How does a small helical protein hold on to a surface that is part oily and part charged? The site here, on a VOC domain-containing protein, sets aromatic and aliphatic side chains among acidic ones, across strands, loops and a short helix. A binder has to cover the nonpolar patches without leaving polar groups buried and unpaired.

The target sequence is: MERVNGIGGYFLRASDPDALSAWYQDRLGVDTTEGVWRQEAGPTVVAAFEAETDYFGERADGFGRQQTMLNFRVDDLDAMLEQLQAAEADVDDEIQEMEGIGRFGWVTDPEGNRIELWEPAPETLGDPDAEG

We start from this 80-residue, three-helix minibinder: MSEEELRREIERAIREIVEIAREIARENPSKEDEVLMVLARAKVIMGQYKSLERIVRAYRRLLRLARRILREAREERRRR

Co-folded model of the target and the binder:
């Protein structure tokens, strides 16, 4: 049986595509220089949420509800959120901590897409800098 | 089972899953992808369903997967 091998692209609707691409590059480090982001290796989780979820944020009915949400792994959530805040990005005030799993934050891009940022728990991955 | 009992079951399952994930990483550093997957699954389960009973079942499935991965990680280490 034929199968898919991975996510080959993720595409976003934008009023100004060049501006949105620059935002992802400048704010999140998604390299758009060659039109191809060469992400670090790692597993991708694909999961369906119940239709009534508000996990993807709330949007006005005129533009519909966000149907998918990207989760990006980051090494240092505090540093990422600080740089996003310094750039006046729409950073959610909440930081969620799940012991042994990691830390989570959220930012909304200029088109209103909610994005999740995940710092995996260093102590679970065996990071020697994660003192107990 | 009461709502409080379901929440306690979820908390216990999460703690056990995290402990197993740490053990996988210690036993076999080449299993980092599996550890990340287990952690990511543990996070998303809480948001996937509204029913605590469905959440409990999903965590039990993840716990079984984590235990299988740990057994494989230990077997691979012994073969070195």
């Amino acid at each position: 049986m034929e199968r898919v091998n991975g996510i080959g692209g993720y595409f976003l609707r934008a009023s100004d595509p060049d501006a949105l691409s620059a935002w992802y590059q400048d704010r999140l480090g998604v390299d758009t220089t060659e039109g191809v982001w060469r992400q670090e290796a790692g597993p991708t989780v694909v999961a369906a949420f119940e239709a009534e979820t508000d996990y993807f944020g709330e949007r006005a009915d005129g533009f519909g509800r966000q149907q998918t949400m990207l989760n990006f792994r980051v090494d240092d959530l505090d540093a990422m959120l600080e740089q996003l805040q310094a750039a006046e990005a729409d950073v959610d005030d909440e930081i969620q901590e799940m012991e042994g799993i990691g830390r989570f934050g959220w930012v909304t891009d200029p088109e209103g897409n909610r994005i999740e940022l995940w710092e995996p728990a260093p102590e679970t991955l065996g990071d020697p800098d994660a003192e107990g | 089972m009461s709502e409080e009992e379901l929440r306690r079951e979820i908390e216990r399952a999460i703690r056990e899953i995290v402990e197993i994930a740490r053990e996988i990483a210690r036993e076999n550093p080449s299993k980092e992808d599996e550890v990340l997957m287990v952690l990511a699954r543990a996070k998303v389960i809480m948001g996937q369903y509204k029913s605590l009973e469905r959440i409990v079942r999903a965590y039990r499935r993840l716990l079984r997967l984590a235990r299988r991965i740990l057994r494989e990680a230990r077997e691979e280490r012994r073969r070195r």

Every structure and change in binding that follows comes from a computational model, and none has been observed experimentally. Replacements are always in the binder, and each variant is compared with the parent sequence, the best design up to that point.

## Variant 1: positions 39 and 43

We begin with leucine 39 to isoleucine and lysine 43 to isoleucine, which score far below the parent sequence. In the binder's second helix, Leu39 rests against the target's Ile101, Trp118 and Thr124, while Lys43 lies along its Met98 and Phe104, hydrogen-bonds to Tyr55 and pairs with Glu116. Isoleucine cannot supply those polar bonds, but the variant has no reliable pose in which to check that explanation.

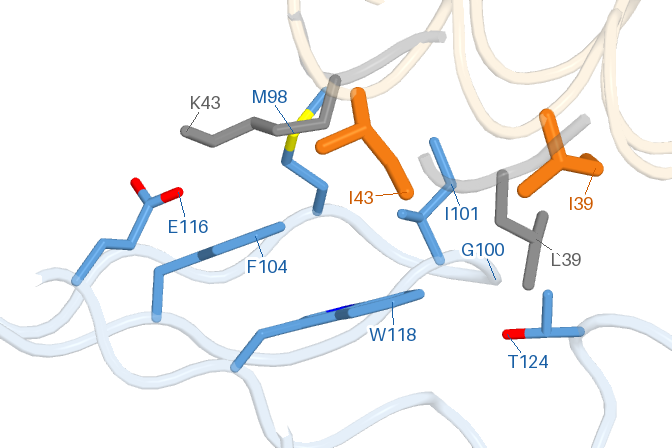
Leucine 39 and lysine 43 to isoleucine near target Ile101, Phe104, Glu116 and Trp118, with old side chains gray, new ones orange and target residues blue. Here and below, any dashes link polar atoms that lie close in one sampled model; the text goes by what most predictions agree on, which may be fewer bonds.

## Variant 2: positions 44 and 50

Valine 44 to isoleucine, together with lysine 50 to serine, gives a large predicted gain. The longer Ile44 keeps the target's Phe49 and also reaches Tyr55, plausibly covering more aromatic surface. In the binder's loop, Ser50 retains a backbone hydrogen bond to the target's Glu50 and trades lysine's packing for a side-chain hydrogen bond. Both replacements are carried forward.

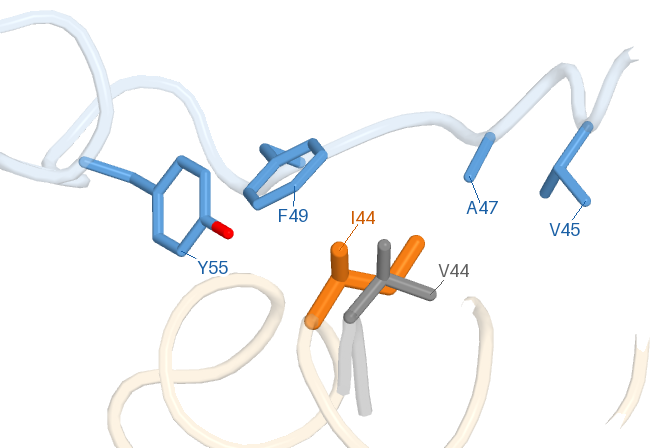
Valine 44 to isoleucine beside target Phe49 and Tyr55.

## Variant 3: positions 43 and 47

With lysine 43 to methionine and glycine 47 to arginine, predicted affinity decreases. Met43 packs against the target's Phe104 and Trp118 but gives up the bonds to Tyr55 and Glu116. Arg47 takes over both partners and adds Gln96, while glycine's backbone bond to the target's Thr53 disappears. Supplying the charge from another position apparently does not recreate the original fit.

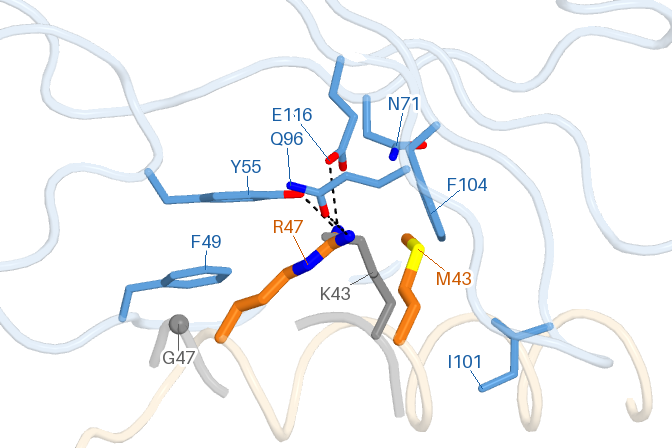
Lysine 43 to methionine and glycine 47 to arginine near target Tyr55, Gln96, Phe104 and Glu116.

## Variant 4: positions 21 and 32

Alanine 21 to leucine and glutamate 32 to aspartate are expected to reduce affinity sharply. Leu21, in the first helix, now packs on the target's Thr124, and position 32 still only grazes its Leu125. However, the binder's Ala25 and Val35 both lose Leu125, so the added bulk may be propping the two surfaces apart.

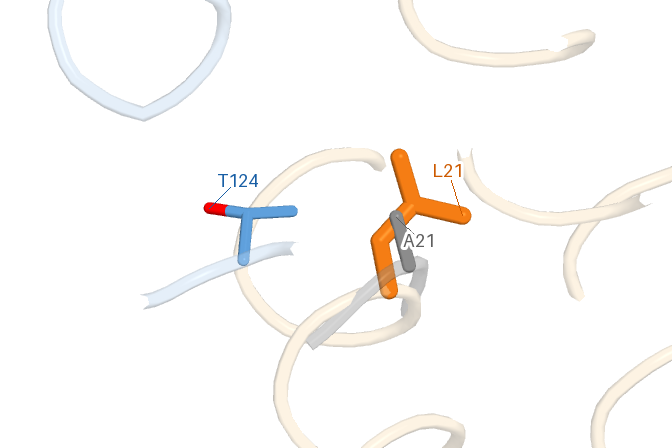
Alanine 21 to leucine next to target Thr124.

## Variant 5: positions 25 and 54

Alanine 25 to arginine with arginine 54 to isoleucine brings a predicted loss. Position 25 leaves the target's Leu125 for Glu123 and the Gly100 backbone, and in the third helix Ile54 cannot keep the salt bridge to the target's Glu50. The binder shifts, drawing its Val18 off the target's Gly100 and Ile101, and the new contacts seem not to compensate.

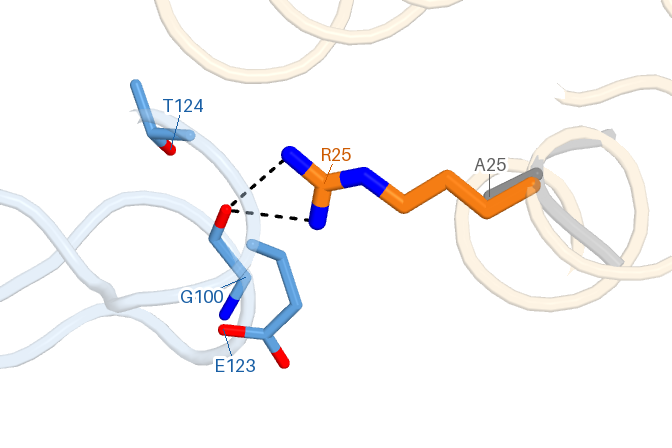
Alanine 25 to arginine near target Gly100, Glu123 and Thr124, with the old binder laid onto the new pose.

## Variant 6: positions 35 and 48

Next come valine 35 to leucine and glutamine 48 to leucine, and predicted affinity decreases steeply. In the parent sequence, Val35 touches the target's Leu125, and Gln48 packs on its Phe49 while hydrogen-bonding to the backbone of its Ala48 and Glu50. Leucine's side chain cannot form the Ala48 bond, although without a dependable pose we cannot say which replacement matters.

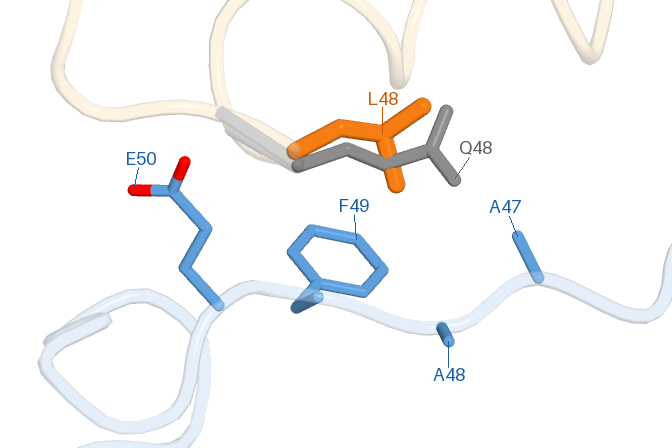
Glutamine 48 to leucine beside target Ala48, Phe49 and Glu50.

## Variant 7: positions 50 and 54

Serine 50 to methionine plus arginine 54 to isoleucine scores well below the parent sequence. Both side-chain bonds to the target's Glu50 vanish, although the backbone bond survives and Met50 finds the target's Glu52. The binder again shifts, suggesting that polar contacts at this end help to position it.

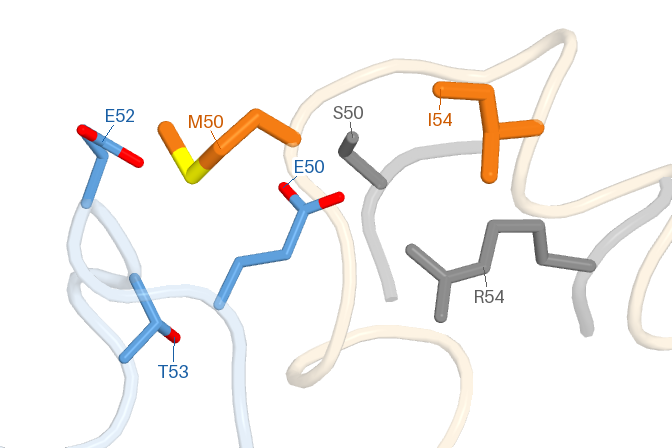
Serine 50 to methionine and arginine 54 to isoleucine near target Glu50 and Glu52.

## Variant 8: positions 33 and 36

Aspartate 33 to glutamate and leucine 36 to isoleucine produce a large predicted loss. Glu33 lets go of the target's Pro43. Leu36 spans the target's Pro43, Trp118, Pro120 and Leu125, whereas Ile36 reaches only Pro43 and Thr124. Isoleucine branches closer to the backbone, so it probably fills this hollow less well despite its equal size.

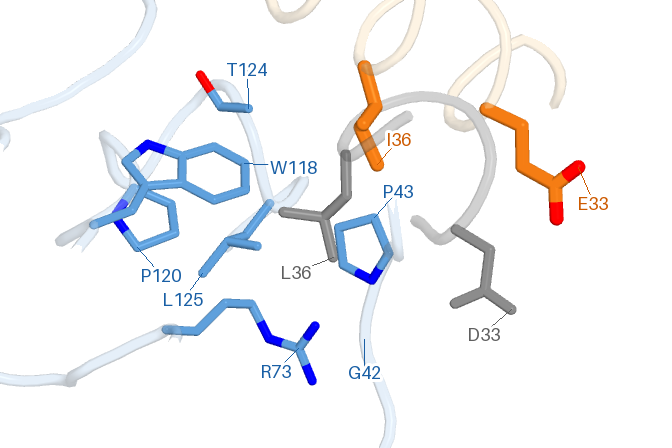
Leucine 36 to isoleucine and aspartate 33 to glutamate among target Pro43, Trp118, Pro120 and Leu125.

## Variant 9: positions 37 and 40

Methionine 37 to histidine and alanine 40 to glutamine are expected to enhance affinity. His37 merely brushes the target's Val45, which methionine packed against. Gln40 keeps alanine's contacts with the target's Val45 and Trp118 and adds a hydrogen bond to Asn71, so it may be using space that alanine leaves empty. Both join the parent sequence.

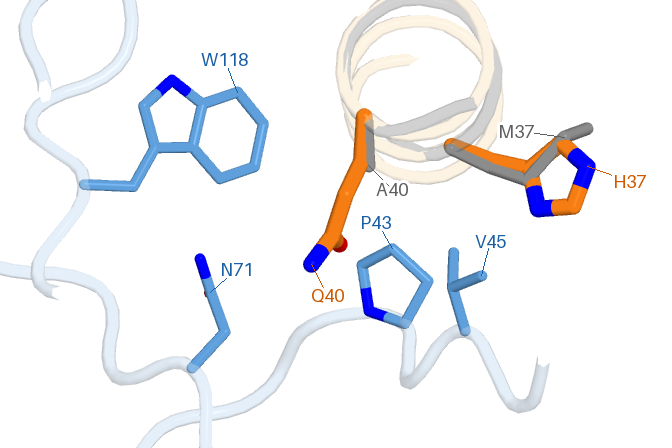
Alanine 40 to glutamine and methionine 37 to histidine near target Val45, Asn71 and Trp118.

## Variant 10: positions 33 and 54

For aspartate 33 to leucine with arginine 54 to histidine, the predicted loss is large. Leu33 keeps the target's Pro43 and adds its Glu40, but the binder's Leu36 loses Pro43. His54, shorter and mostly neutral, forms no salt bridge with the target's Glu50. Either disturbance could be responsible.

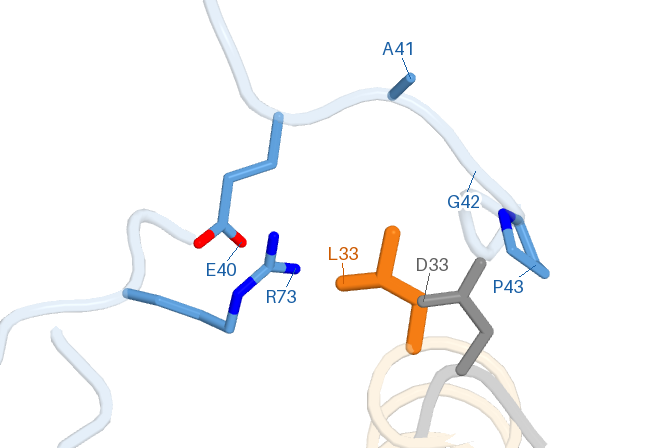
Aspartate 33 to leucine near target Glu40 and Pro43.

## Variant 11: positions 35 and 54

Valine 35 to alanine and arginine 54 to asparagine score far below the parent sequence. Ala35 falls short of the target's Leu125, and Asn54 hardly meets its Glu50. The binder's Ala25 also loses Leu125 and its Leu39 loses the target's Trp118, which suggests a wider loosening of the nonpolar patch.

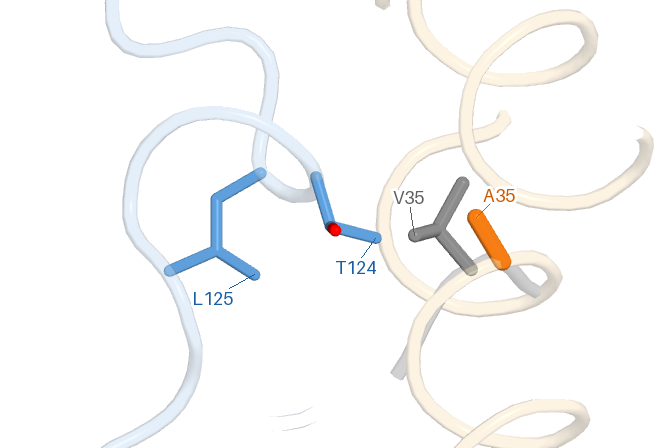
Valine 35 to alanine beside target Thr124 and Leu125.

## Variant 12: positions 33 and 44

Predicted affinity decreases with aspartate 33 to glutamate and isoleucine 44 to phenylalanine. Glu33 touches the target's Gly42 as well as Pro43, and Phe44 spreads across its Val45, Ala47, Phe49 and Tyr55. These added contacts do not explain the result, though the binder's Ala25 does slip off the target's Leu125.

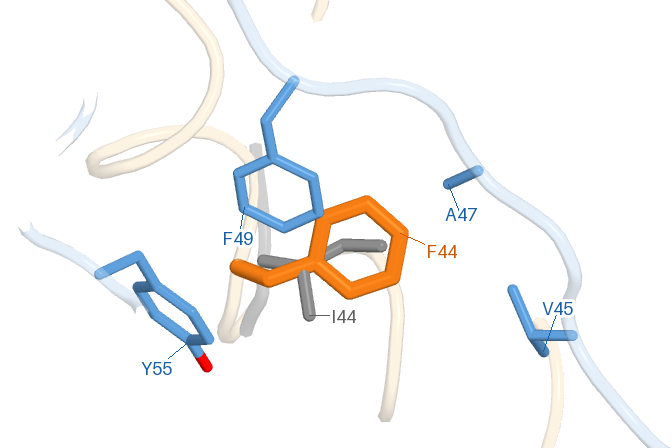
Isoleucine 44 to phenylalanine among target Val45, Ala47, Phe49 and Tyr55.

## Variant 13: positions 18 and 40

Valine 18 to isoleucine and glutamine 40 to alanine are expected to reduce affinity. Ile18 meets the same target residues as valine, Gly100 and Ile101. Ala40 retains the target's Trp118 but loses Val45 and Asn71, which fits a benefit from the longer side chain without isolating it.

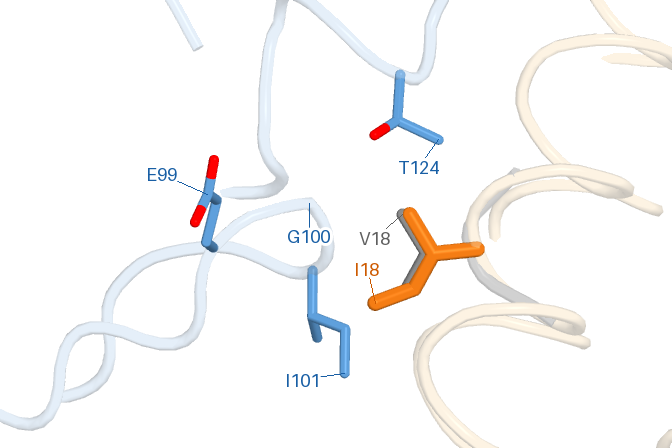
Valine 18 to isoleucine against target Gly100 and Ile101.

## Variant 14: positions 32 and 54

Glutamate 32 to arginine and arginine 54 to lysine yield a predicted gain. Where glutamate scarcely touches the target's Leu125, Arg32 packs against it and forms a salt bridge with Asp127. Lys54 preserves the pairing with the target's Glu50, making the charge reversal at 32 the likelier cause. We keep both.

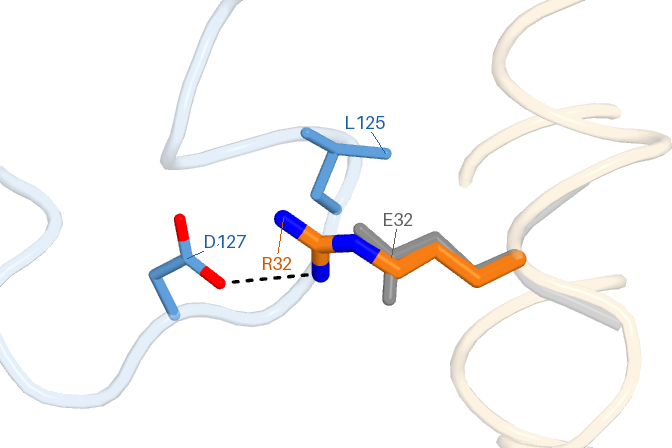
Glutamate 32 to arginine beside target Leu125 and Asp127.

## Variant 15: positions 21 and 48

Alanine 21 to valine with glutamine 48 to asparagine is expected to reduce affinity greatly. Val21, like alanine, only skims the target's Thr124. Asn48, one methylene shorter, keeps the target's Phe49 and Glu50 but misses the Ala48 backbone, so reach may matter here. The binder's Arg32 also loses its salt bridge, while its Arg22 gains one with the target's Glu123.

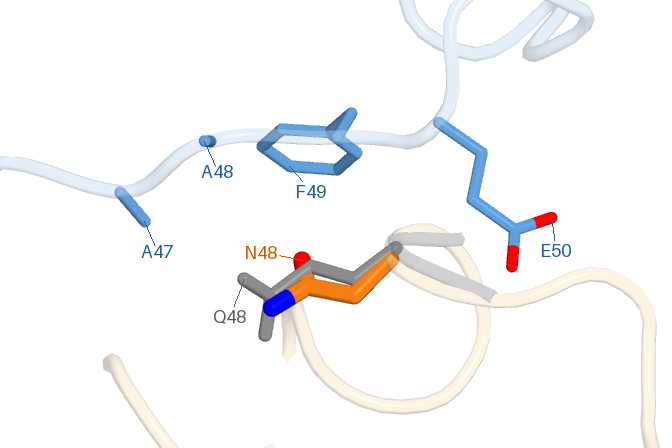
Glutamine 48 to asparagine near target Ala48, Phe49 and Glu50.

## Variant 16: positions 40 and 54

Glutamine 40 to leucine and lysine 54 to tyrosine leave predicted affinity about the same. Leu40 keeps the target's Val45 and Trp118 and packs on Asn71 instead of hydrogen-bonding to it, while Tyr54 gives up the salt bridge to the target's Glu50. Neither bond appears indispensable, though extra packing by the binder's Leu36 and His37 may mask a cost. The parent sequence stays.

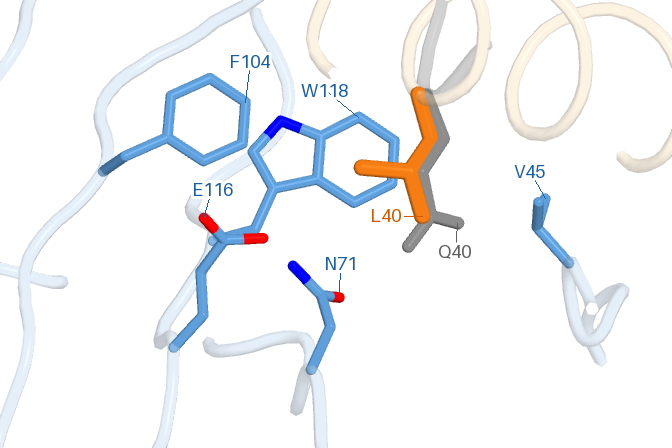
Glutamine 40 to leucine among target Val45, Asn71 and Trp118.

## Variant 17: positions 36 and 50

Leucine 36 to arginine and serine 50 to asparagine lead to a heavy predicted loss. Asn50 bonds to the target's Glu50 and Glu52. Arg36, however, keeps only the target's Pro43 from leucine's nonpolar partners and brings a positive charge close to its Arg73. Lost packing and repulsion are the probable causes.

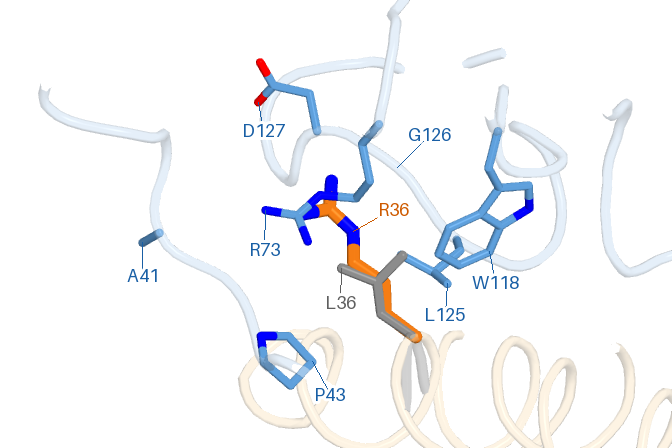
Leucine 36 to arginine near target Pro43, Arg73, Trp118 and Leu125.

## Variant 18: positions 39 and 40

With leucine 39 to phenylalanine and glutamine 40 to tyrosine, predicted affinity decreases sharply. Tyr40 adds the target's Phe104 and a hydrogen bond to Glu116, but Phe39 loses its Trp118 and Thr124. The binder's Val18 also leaves the target's Gly100 and Ile101, so two neighboring rings may be too bulky for the original fit.

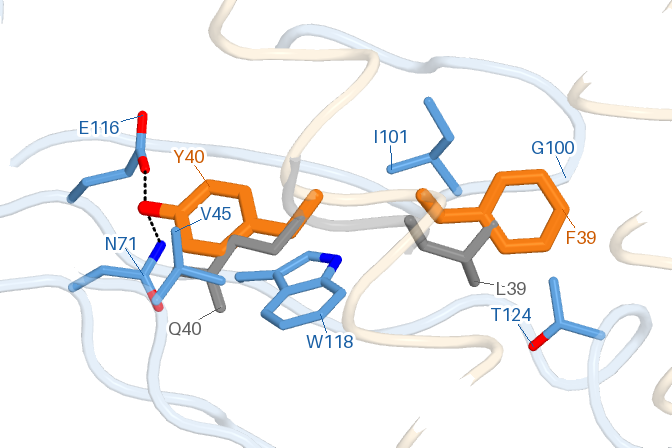
Glutamine 40 to tyrosine and leucine 39 to phenylalanine near target Asn71, Ile101, Glu116 and Trp118.

## Variant 19: positions 14 and 50

Isoleucine 14 to valine and serine 50 to lysine score level with the parent sequence, which we retain. Either residue at 14 barely reaches the target's Ile101. Lys50 drops the side-chain bond to the target's Glu50, keeps the backbone bond and packs on Glu52. This tolerance hints that variant 2 owes more to Ile44 than to Ser50.

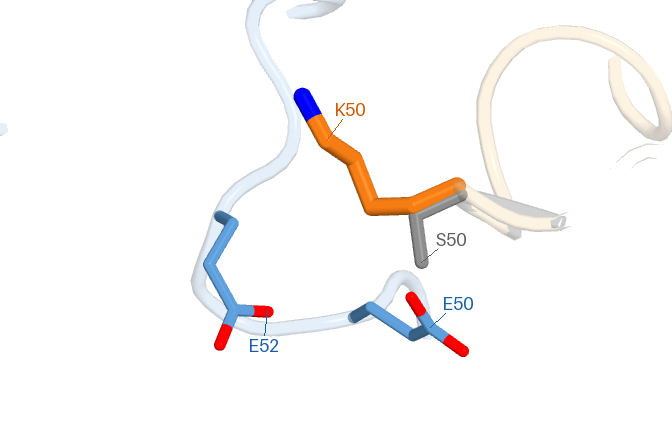
Serine 50 to lysine near target Glu50 and Glu52.

## What the target asks of a binder

The best design is variant 14, which carries Arg32, His37, Gln40, Ile44, Ser50 and Lys54 and scores far above the start, with a confidently modelled interface: MSEEELRREIERAIREIVEIAREIARENPSKRDEVLHVLQRAKIIMGQYSSLEKIVRAYRRLLRLARRILREAREERRRR

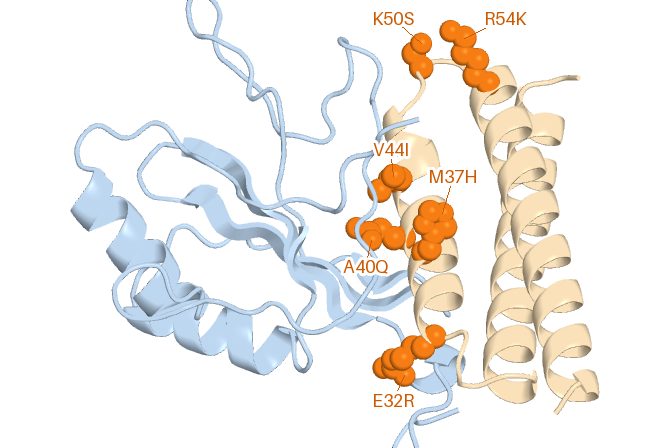
The final complex, with the target pale blue, the binder pale orange and side chains that differ from the start as orange spheres.

Since the replacements come in pairs, preferences at single positions remain inferences. The predictions favor a closely fitted aliphatic core on the binder's second helix: Val35, Leu36 and Leu39 over the target's Trp118 and Leu125 patch, and Ile44 against its Phe49. Position 40 suits a medium side chain, glutamine or leucine. On the first helix, Val18 against the target's Ile101 and small residues at 21 and 25 are favored.

Around that core, the predictions favor polar groups with the right reach: Lys43 for the target's Tyr55 and Glu116, Gln48 for its Ala48 backbone, and Arg32 for its Asp127. Binder position 50 accepts serine or lysine, and a positive charge at 54 suits the target's Glu50 without appearing essential. They argue against positive charge at 36, altered branching in the core, replacing Asp33 or Gly47, and large rings at 39 or 44, where new contacts come at the expense of existing ones.